Side-chain changes in a minibinder against a bacterial MEKHLA domain-containing protein

The starting design was an 80-residue helical minibinder, modelled with its second, third and fourth helices against a bacterial MEKHLA domain-containing protein. All structures and binding effects described here were computed, and none was measured.

Target sequence: MLYRERHRSRTDSTISVEMLPMIPLYRDPAFYQLLADSYARLLGRPLVQQAMPVTEATEWLYEHAPFAVLAHNTDPDPLFIYGNKAAQRRFGYSWDEITRLPSRLSAEAPNREERQQFLARVQRLGYEAGYKGVRITKSGQRFMIEEATLWQLLDTDGKLHGQAVVVPRTRDL

Starting design: SEEAMVDEIMRRMRSKTLKSKYLEARQRYTRAGGDLSKISLEDVLTILAFHVLMYAAGASPARKAEIARRALRAALRLRR

A model of the two together, with the target as the first chain:
């Protein structure tokens, strides 16, 4: 990758035309916009607090955000399609591993009543805030996510692409 | 042909559903491990249409077609 400073004489990233087919998926601003715009529409507040250009925000969310973000698709057995570096560190998976992982394998199922109530709220509201749940690392260790927000990844046309979670806090079990 | 595929990329760039179709194609690309040879040509054309549109916002149609042609050639090399 050719390095250039954006504020002086060089940019810190340059995308040539020949790289367009190879844009890394975790650096894709269109997916970042899906995450951030769906969150803001549903929750009424921004996912990323700092105002910054979309390209910078895409990189910041993936590389530098102190909170975990994960998203899975709408398959009958949903697969993760995104996990930032904080999520990768917490769950013990690389990008390649986490984007091949069924989301059910990272979590313990809640009890039946809790699950039914949760699904009803998410179906009605499109999100759930203040969520807690047990998650499972690659090595099989259990931990609690706390104060999490789950939201539906609805695009501007109203099509559902999956569900995402932002996890500001975890606790070892 | 190459020219037919460039024409299709240009047509998709004008579609009202491009972003939604792109997000769907991107999910299949992710499931394929980011390997262009493991997704359909249709998905490749959709991905290229969206990336060219983002890269070349404001460029003339002729300039967009040239960019699309170059990107397509690169994609076809990666698929071989």
């Amino acid at each position: 990758m050719l390095y250039r400073e954006r504020h002086r004489s060089r940019t810190d990233s340059t995308i040539s035309v020949e790289m367009l087919p190879m844009i890394p998926l975790y650096r894709d601003p269109a997916f970042y916009q899906l995450l951030a715009d769906s969150y803001a529409r549903l929750l009424g507040r921004p996912l990323v607090q700092q105002a910054m250009p979309v390209t910078e925000a895409t990189e910041w969310l993936y590389e530098h955000a102190p909170f975990a973000v994960l998203a899975h698709n709408t398959d009958p057995d949903p697969l993760f399609i995104y996990g930032n570096k904080a999520a990768q560190r917490r769950f013990g998976y690389s990008w390649d591993e986490i984007t091949r992982l069924p989301s059910r394998l990272s979590a313990e199922a809640p009890n039946r009543e809790e699950r039914q109530q949760f699904l009803a709220r998410v179906q009605r509201l499109g999100y759930e805030a203040g969520y807690k749940g047990v998650r499972i690392t690659k090595s099989g260790q259990r931990f609690m996510i706390e104060e999490a927000t789950l939201w539906q990844l609805l695009d501007t046309d109203g099509k559902l692409h999956g569900q995402a979670v932002v996890v500001p806090r975890t606790r070892d079990l | 042909s190459e020219e037919a595929m460039v024409d299709e990329i240009m047509r998709r760039m004008r579609s009202k559903t491009l972003k939604s179709k792109y997000l769907e194609a991107r999910q299949r690309y992710t499931r394929a491990g980011g390997d262009l040879s493991k997704i359909s040509l249709e998905d490749v054309l959709t991905i290229l249409a969206f990336h060219v549109l983002m890269y070349a916002a404001g460029a003339s149609p002729a300039r967009k077609a040239e960019i699309a042609r170059r990107a397509l050639r690169a994609a076809l090399r990666l698929r071989r």

Helix 2 of the binder lay across a mixed surface that included target L25, D28, L34, I81 and H161. Helices 3 and 4 met the largely nonpolar stretch from target V17 to I23. Each variant was made from the reference, the best design up to that point. Residues belong to the binder unless marked as the target's.

(1) The L23Q variant underperformed the reference in predicted binding. L23, in helix 2, had rested against target L34 and H161, and with glutamine the binder could not be placed reliably. A polar amide probably suited this nonpolar contact poorly.

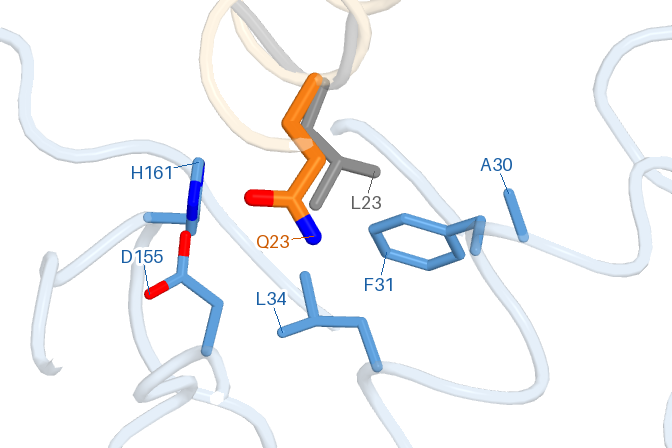
L23Q laid onto the reference pose near target F31, L34 and H161, with the old side chain gray, the new one orange and target residues blue. Here and below, any dashes link polar atoms that lie close in one sampled model; a bond that most other predictions lack is treated as absent in the text.

(2) With K19M and R77S, predicted binding moved in neither direction. K19 in helix 2 had only grazed target Q33, and methionine brushed target A30 and L34 just as lightly. In helix 4, serine gave up the marginal contact of R77 with target E18. Neither position appeared to contribute much here, and neither change was kept.

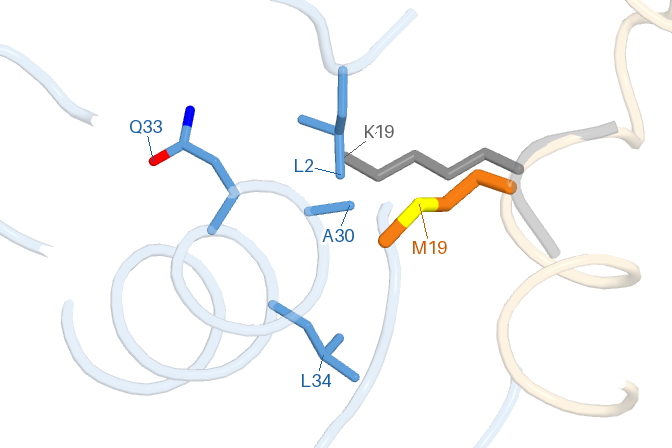
K19M with target A30, Q33 and L34.

(3) The modelled interaction between the target and the Y22R variant suffered. Y22, in helix 2, had hydrogen-bonded to target D28 while lying against target D28 and A30. Arginine could in principle pair with the aspartate, but no dependable pose emerged, suggesting that charge was no substitute for the fit of the ring.

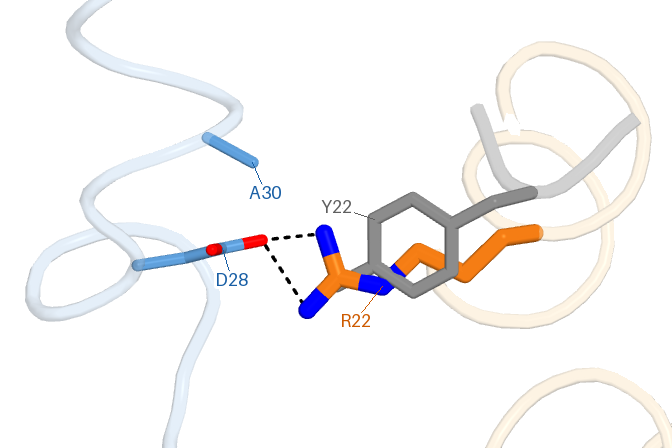
Y22R with target D28 and A30.

(4) The T30Y variant paralleled the reference in predicted binding and was not retained. T30, in helix 2, had touched target T99, whereas tyrosine reached target L25, I81 and W95 and hydrogen-bonded to the backbone of target L25. Meanwhile Y22, Q27 and Y29 lost contacts with target A30, I81 and P21, respectively, which may have cancelled the gain.

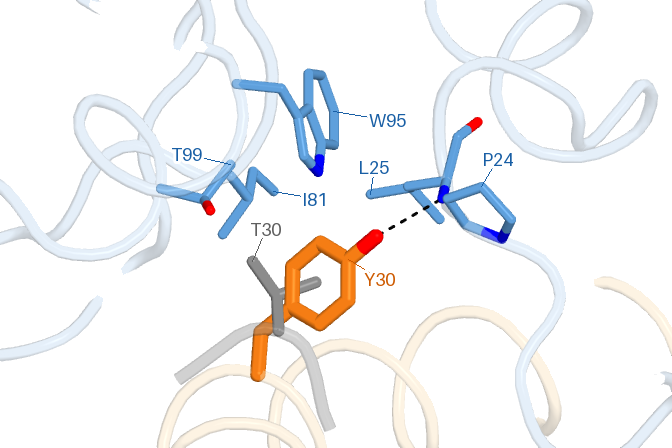
T30Y among target L25, I81, W95 and T99.

(5) With Q27N and V52F, predicted binding moved downward. Q27 in helix 2 had lain against target I81 and hydrogen-bonded to the backbone of target H161, while V52 in helix 3 scarcely reached target L20. The variant's placement was uncertain. The shorter amide may have fallen short of target I81, or the ring may have crowded the interface.

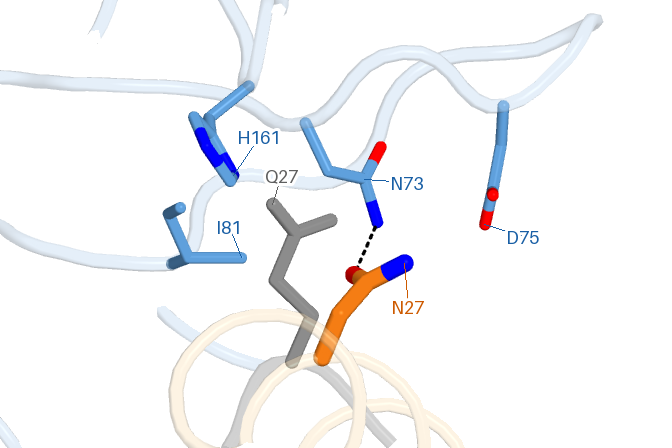
Q27N with target N73, D75, I81 and H161.

(6) The computed interaction between the target and the L36Y and A74N variant was essentially unaffected. Tyrosine at loop position 36 preserved the contact with target P21, while asparagine in helix 4 loosened that with target E18. S20 gained a hydrogen bond to target D155, but L48 and H51 lost contacts along target L20 to I23. The exchange appeared even, and the reference stood.

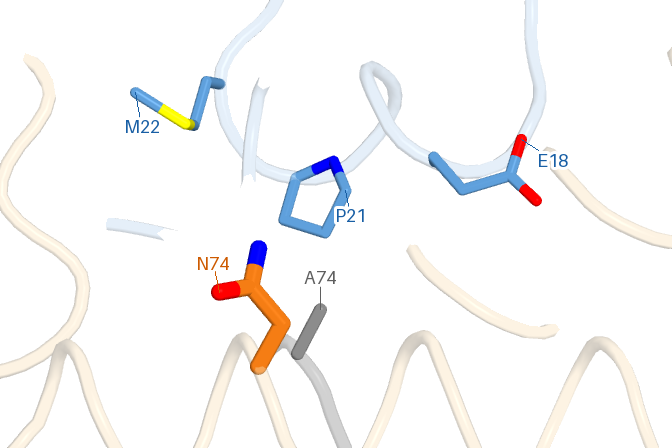
A74N with target E18, P21 and M22.

(7) The L23S and A75Y variant fell below the reference in predicted binding, and gave no trustworthy pose. Serine removed the nonpolar bulk that had met target L34 and H161, and tyrosine put a large ring where A75, in helix 4, had fitted against target P21. Either could have been responsible, although the result echoed L23Q.

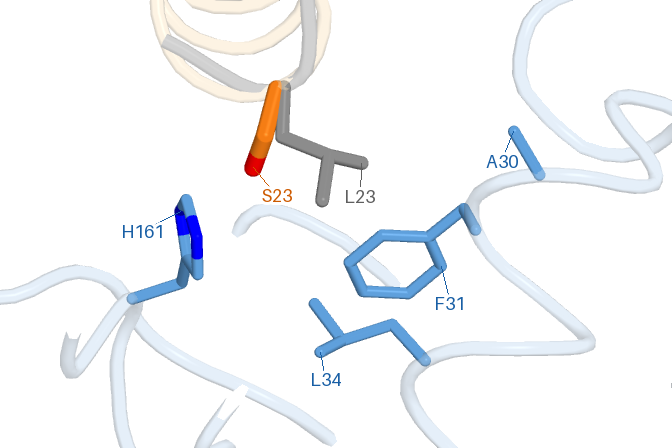
L23S laid onto the reference pose near target A30, F31, L34 and H161.

(8) For F50L, predicted binding showed no clear shift. Leucine sat against target A30 as phenylalanine had, so this helix 3 contact did not seem to require a ring. L23 picked up target F31, while Q27 left target I81 and Y29 lost its hydrogen bond to target P21. The change was set aside.

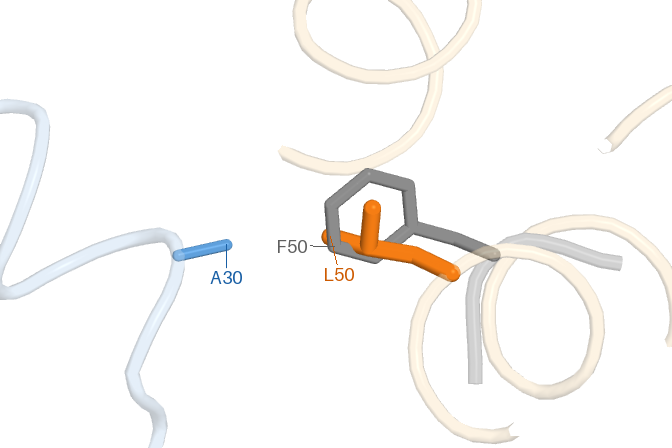
F50L beside target A30.

(9) The modelled interaction between the target and the R26L and V52Y variant suffered. R26, in helix 2, had contacted target L25 and formed a salt bridge with target D28. Without a reliable pose, the cause remained open. Both variants with an aromatic residue at position 52 had fared worse, hinting at limited room near target L20, but neither isolated that change.

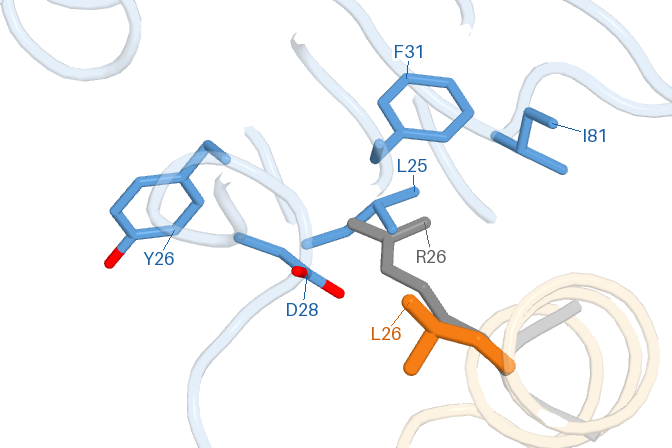
R26L with target L25, D28, F31 and I81.

(10) The H51R variant far outperformed the reference in predicted binding and replaced it. H51, in helix 3, had touched target L20 and I23 and hydrogen-bonded to the backbone of the former. Arginine bonded to both backbones while still lying against target I23. Its long side chain carries several hydrogen-bond donors, which probably suited the exposed carbonyls of this loop. Elsewhere, S20 gained a hydrogen bond to target D155, L78 shifted from target M22 to P21, and A71 left target L20.

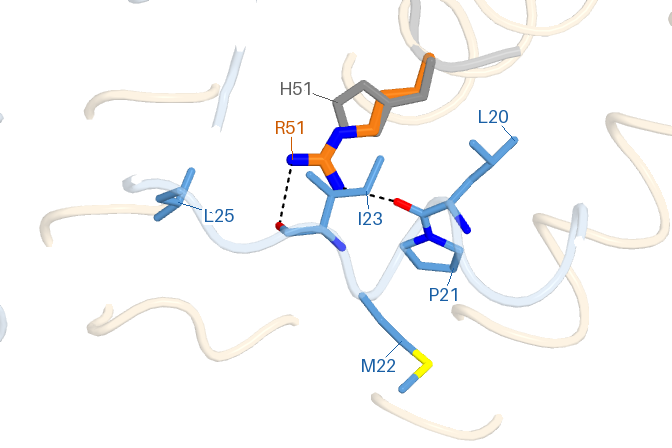
H51R with target L20, P21, M22 and I23.

(11) With E24D and R26M, predicted binding moved upward, and both helix 2 changes entered the reference. Aspartate kept the salt bridge to target K159, gave up packing against it, and added a hydrogen bond to target H161. Methionine stayed against target L25 but lost what R26 had otherwise made in the H51R design: the salt bridge to target D28, contact with target F31, and hydrogen bonds to the backbones of target L25 and I81. Those interactions thus seemed dispensable. New packing by T30, R51 and L78, on target W95, L20 and M22 respectively, may have compensated, though neither change could be credited alone.

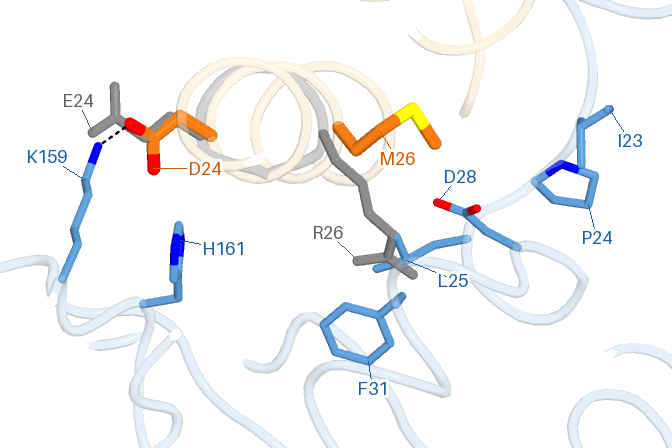
R26M and E24D with target L25, D28, K159 and H161.

(12) The computed interaction between the target and the K19A and S20W variant suffered greatly. In helix 2, position 19 made only glancing contact before and after. Tryptophan traded the hydrogen bond from S20 to target D155 for packing against target D155 and H161. Covering a carboxylate while removing its partner could have been costly, although a role for K19A was not excluded.

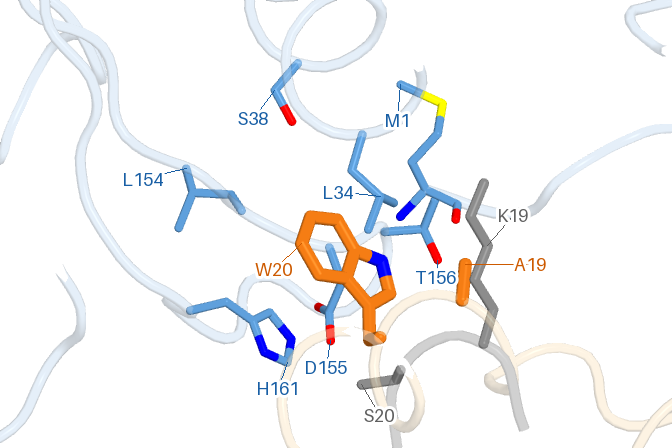
S20W and K19A with target L34, D155 and H161.

(13) The D24E and Q27I variant outperformed the reference by a wide margin in predicted binding and became the new reference. The restored glutamate lay along target K159 and H161, keeping the hydrogen bond to the histidine but not the salt bridge. Isoleucine held the contact with target I81 and gave up the bond to the backbone of target H161. Along helix 2, K19 gained a hydrogen bond to target Q33, L23 reached target A30, and T30 reached target L25. A nonpolar partner for target I81 may have seated the helix better, though the changes were not tested separately.

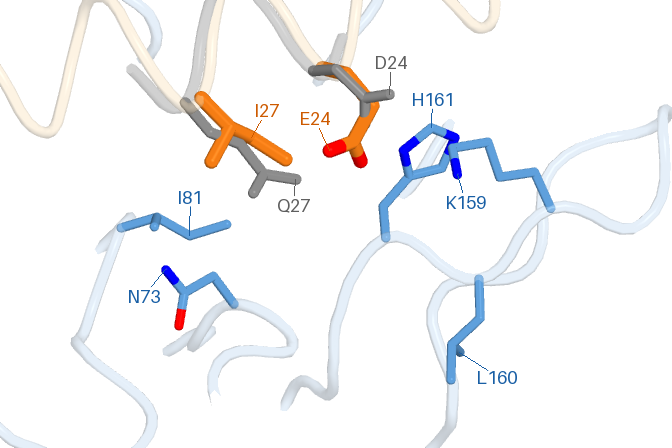
D24E and Q27I with target I81, K159 and H161.

(14) With L48Y and R70V, predicted binding stayed level, and neither was kept. In helix 3, tyrosine exchanged contact with target P21 for target L20 and M22, hydrogen-bonding to the backbone of target L20. In helix 4, valine touched target E18 and M19, losing the arginine's contact with target V17 and salt bridge to target E18. Other residues gathered on target M22, but Y29 and R51 lost bonds to the backbones of target P21 and I23, apparently an even trade.

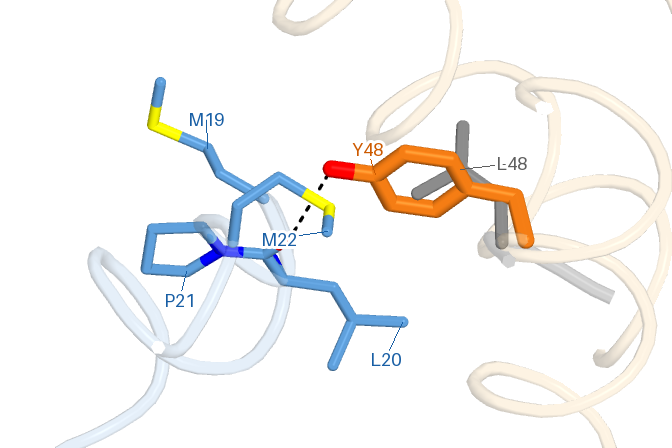
L48Y with target M19, L20, P21 and M22.

(15) The modelled interaction between the target and the R63Y variant was largely unaffected, and the reference stood. R63, in helix 4, had formed a salt bridge with target E5, whereas tyrosine found no lasting partner. That charge pair probably contributed little.

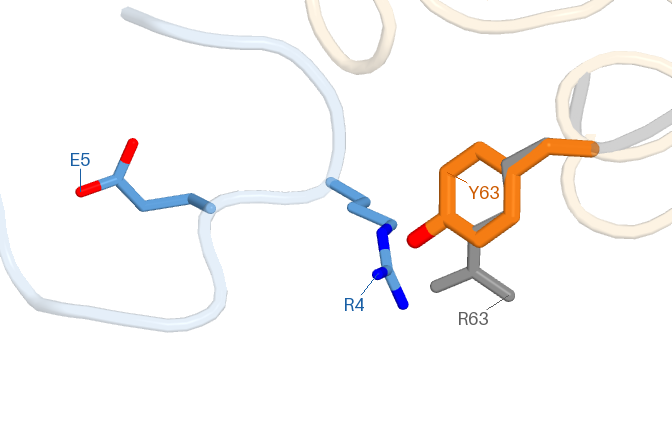
R63Y with target R4 and E5.

(16) The Y29R and L78F variant matched the reference in predicted binding and was not adopted. Arginine, in helix 2, kept the tyrosine's hydrogen bond to the backbone of target P21, added another to that of target I23, and touched target M22. Phenylalanine, in helix 4, covered target P21 as well as M22. E24 meanwhile exchanged its contacts with target H161 for a salt bridge to target K159. The contacts did not clearly explain the lack of gain.

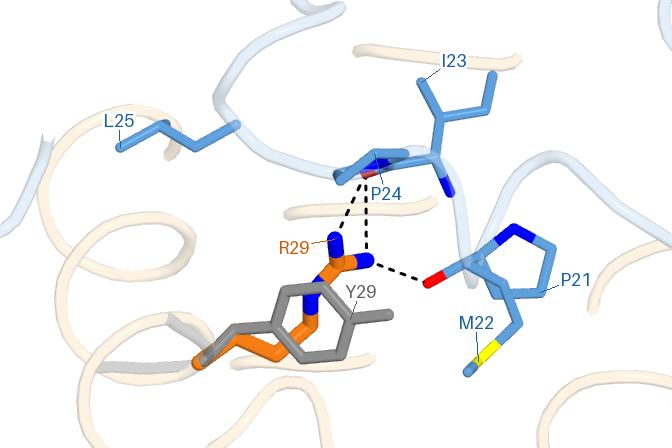
Y29R with target P21, M22 and I23.

The best design was variant 13, which differed from the start by R26M, Q27I and H51R. Its predicted binding was far better than that of the starting design, and its interface was modelled with confidence.

Final design: SEEAMVDEIMRRMRSKTLKSKYLEAMIRYTRAGGDLSKISLEDVLTILAFRVLMYAAGASPARKAEIARRALRAALRLRR

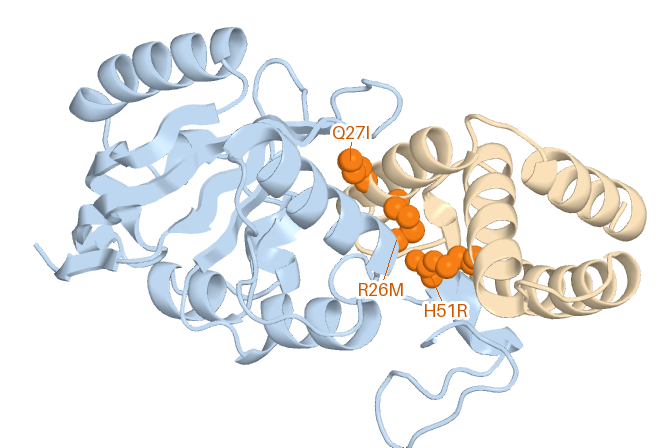
The final complex, with the target pale blue, the binder pale orange and the side chains that differ from the start as orange spheres.

Overall, the predictions favored a binder that held two regions of the target. At the loop from target L20 to I23, they favored arginine at position 51, donating hydrogen bonds to the backbone, which was the only gain traced to a single change. Along helix 2, they favored tyrosine at 22 against target D28 and A30, and leucine at 23 against target L34 and H161. Nonpolar M26 and I27 against target L25 and I81, with an acidic residue at 24 near target K159 and H161, were favored as parts of paired changes.

The predictions disfavored a polar residue at 23 and arginine at 22. On the less direct evidence of paired changes, they also disfavored asparagine at 27 and large rings at 20, 52 and 75. Larger side chains at 30, 36, 48 and 78 were tolerated but brought no predicted advantage, and the contacts gained in those variants came with losses elsewhere.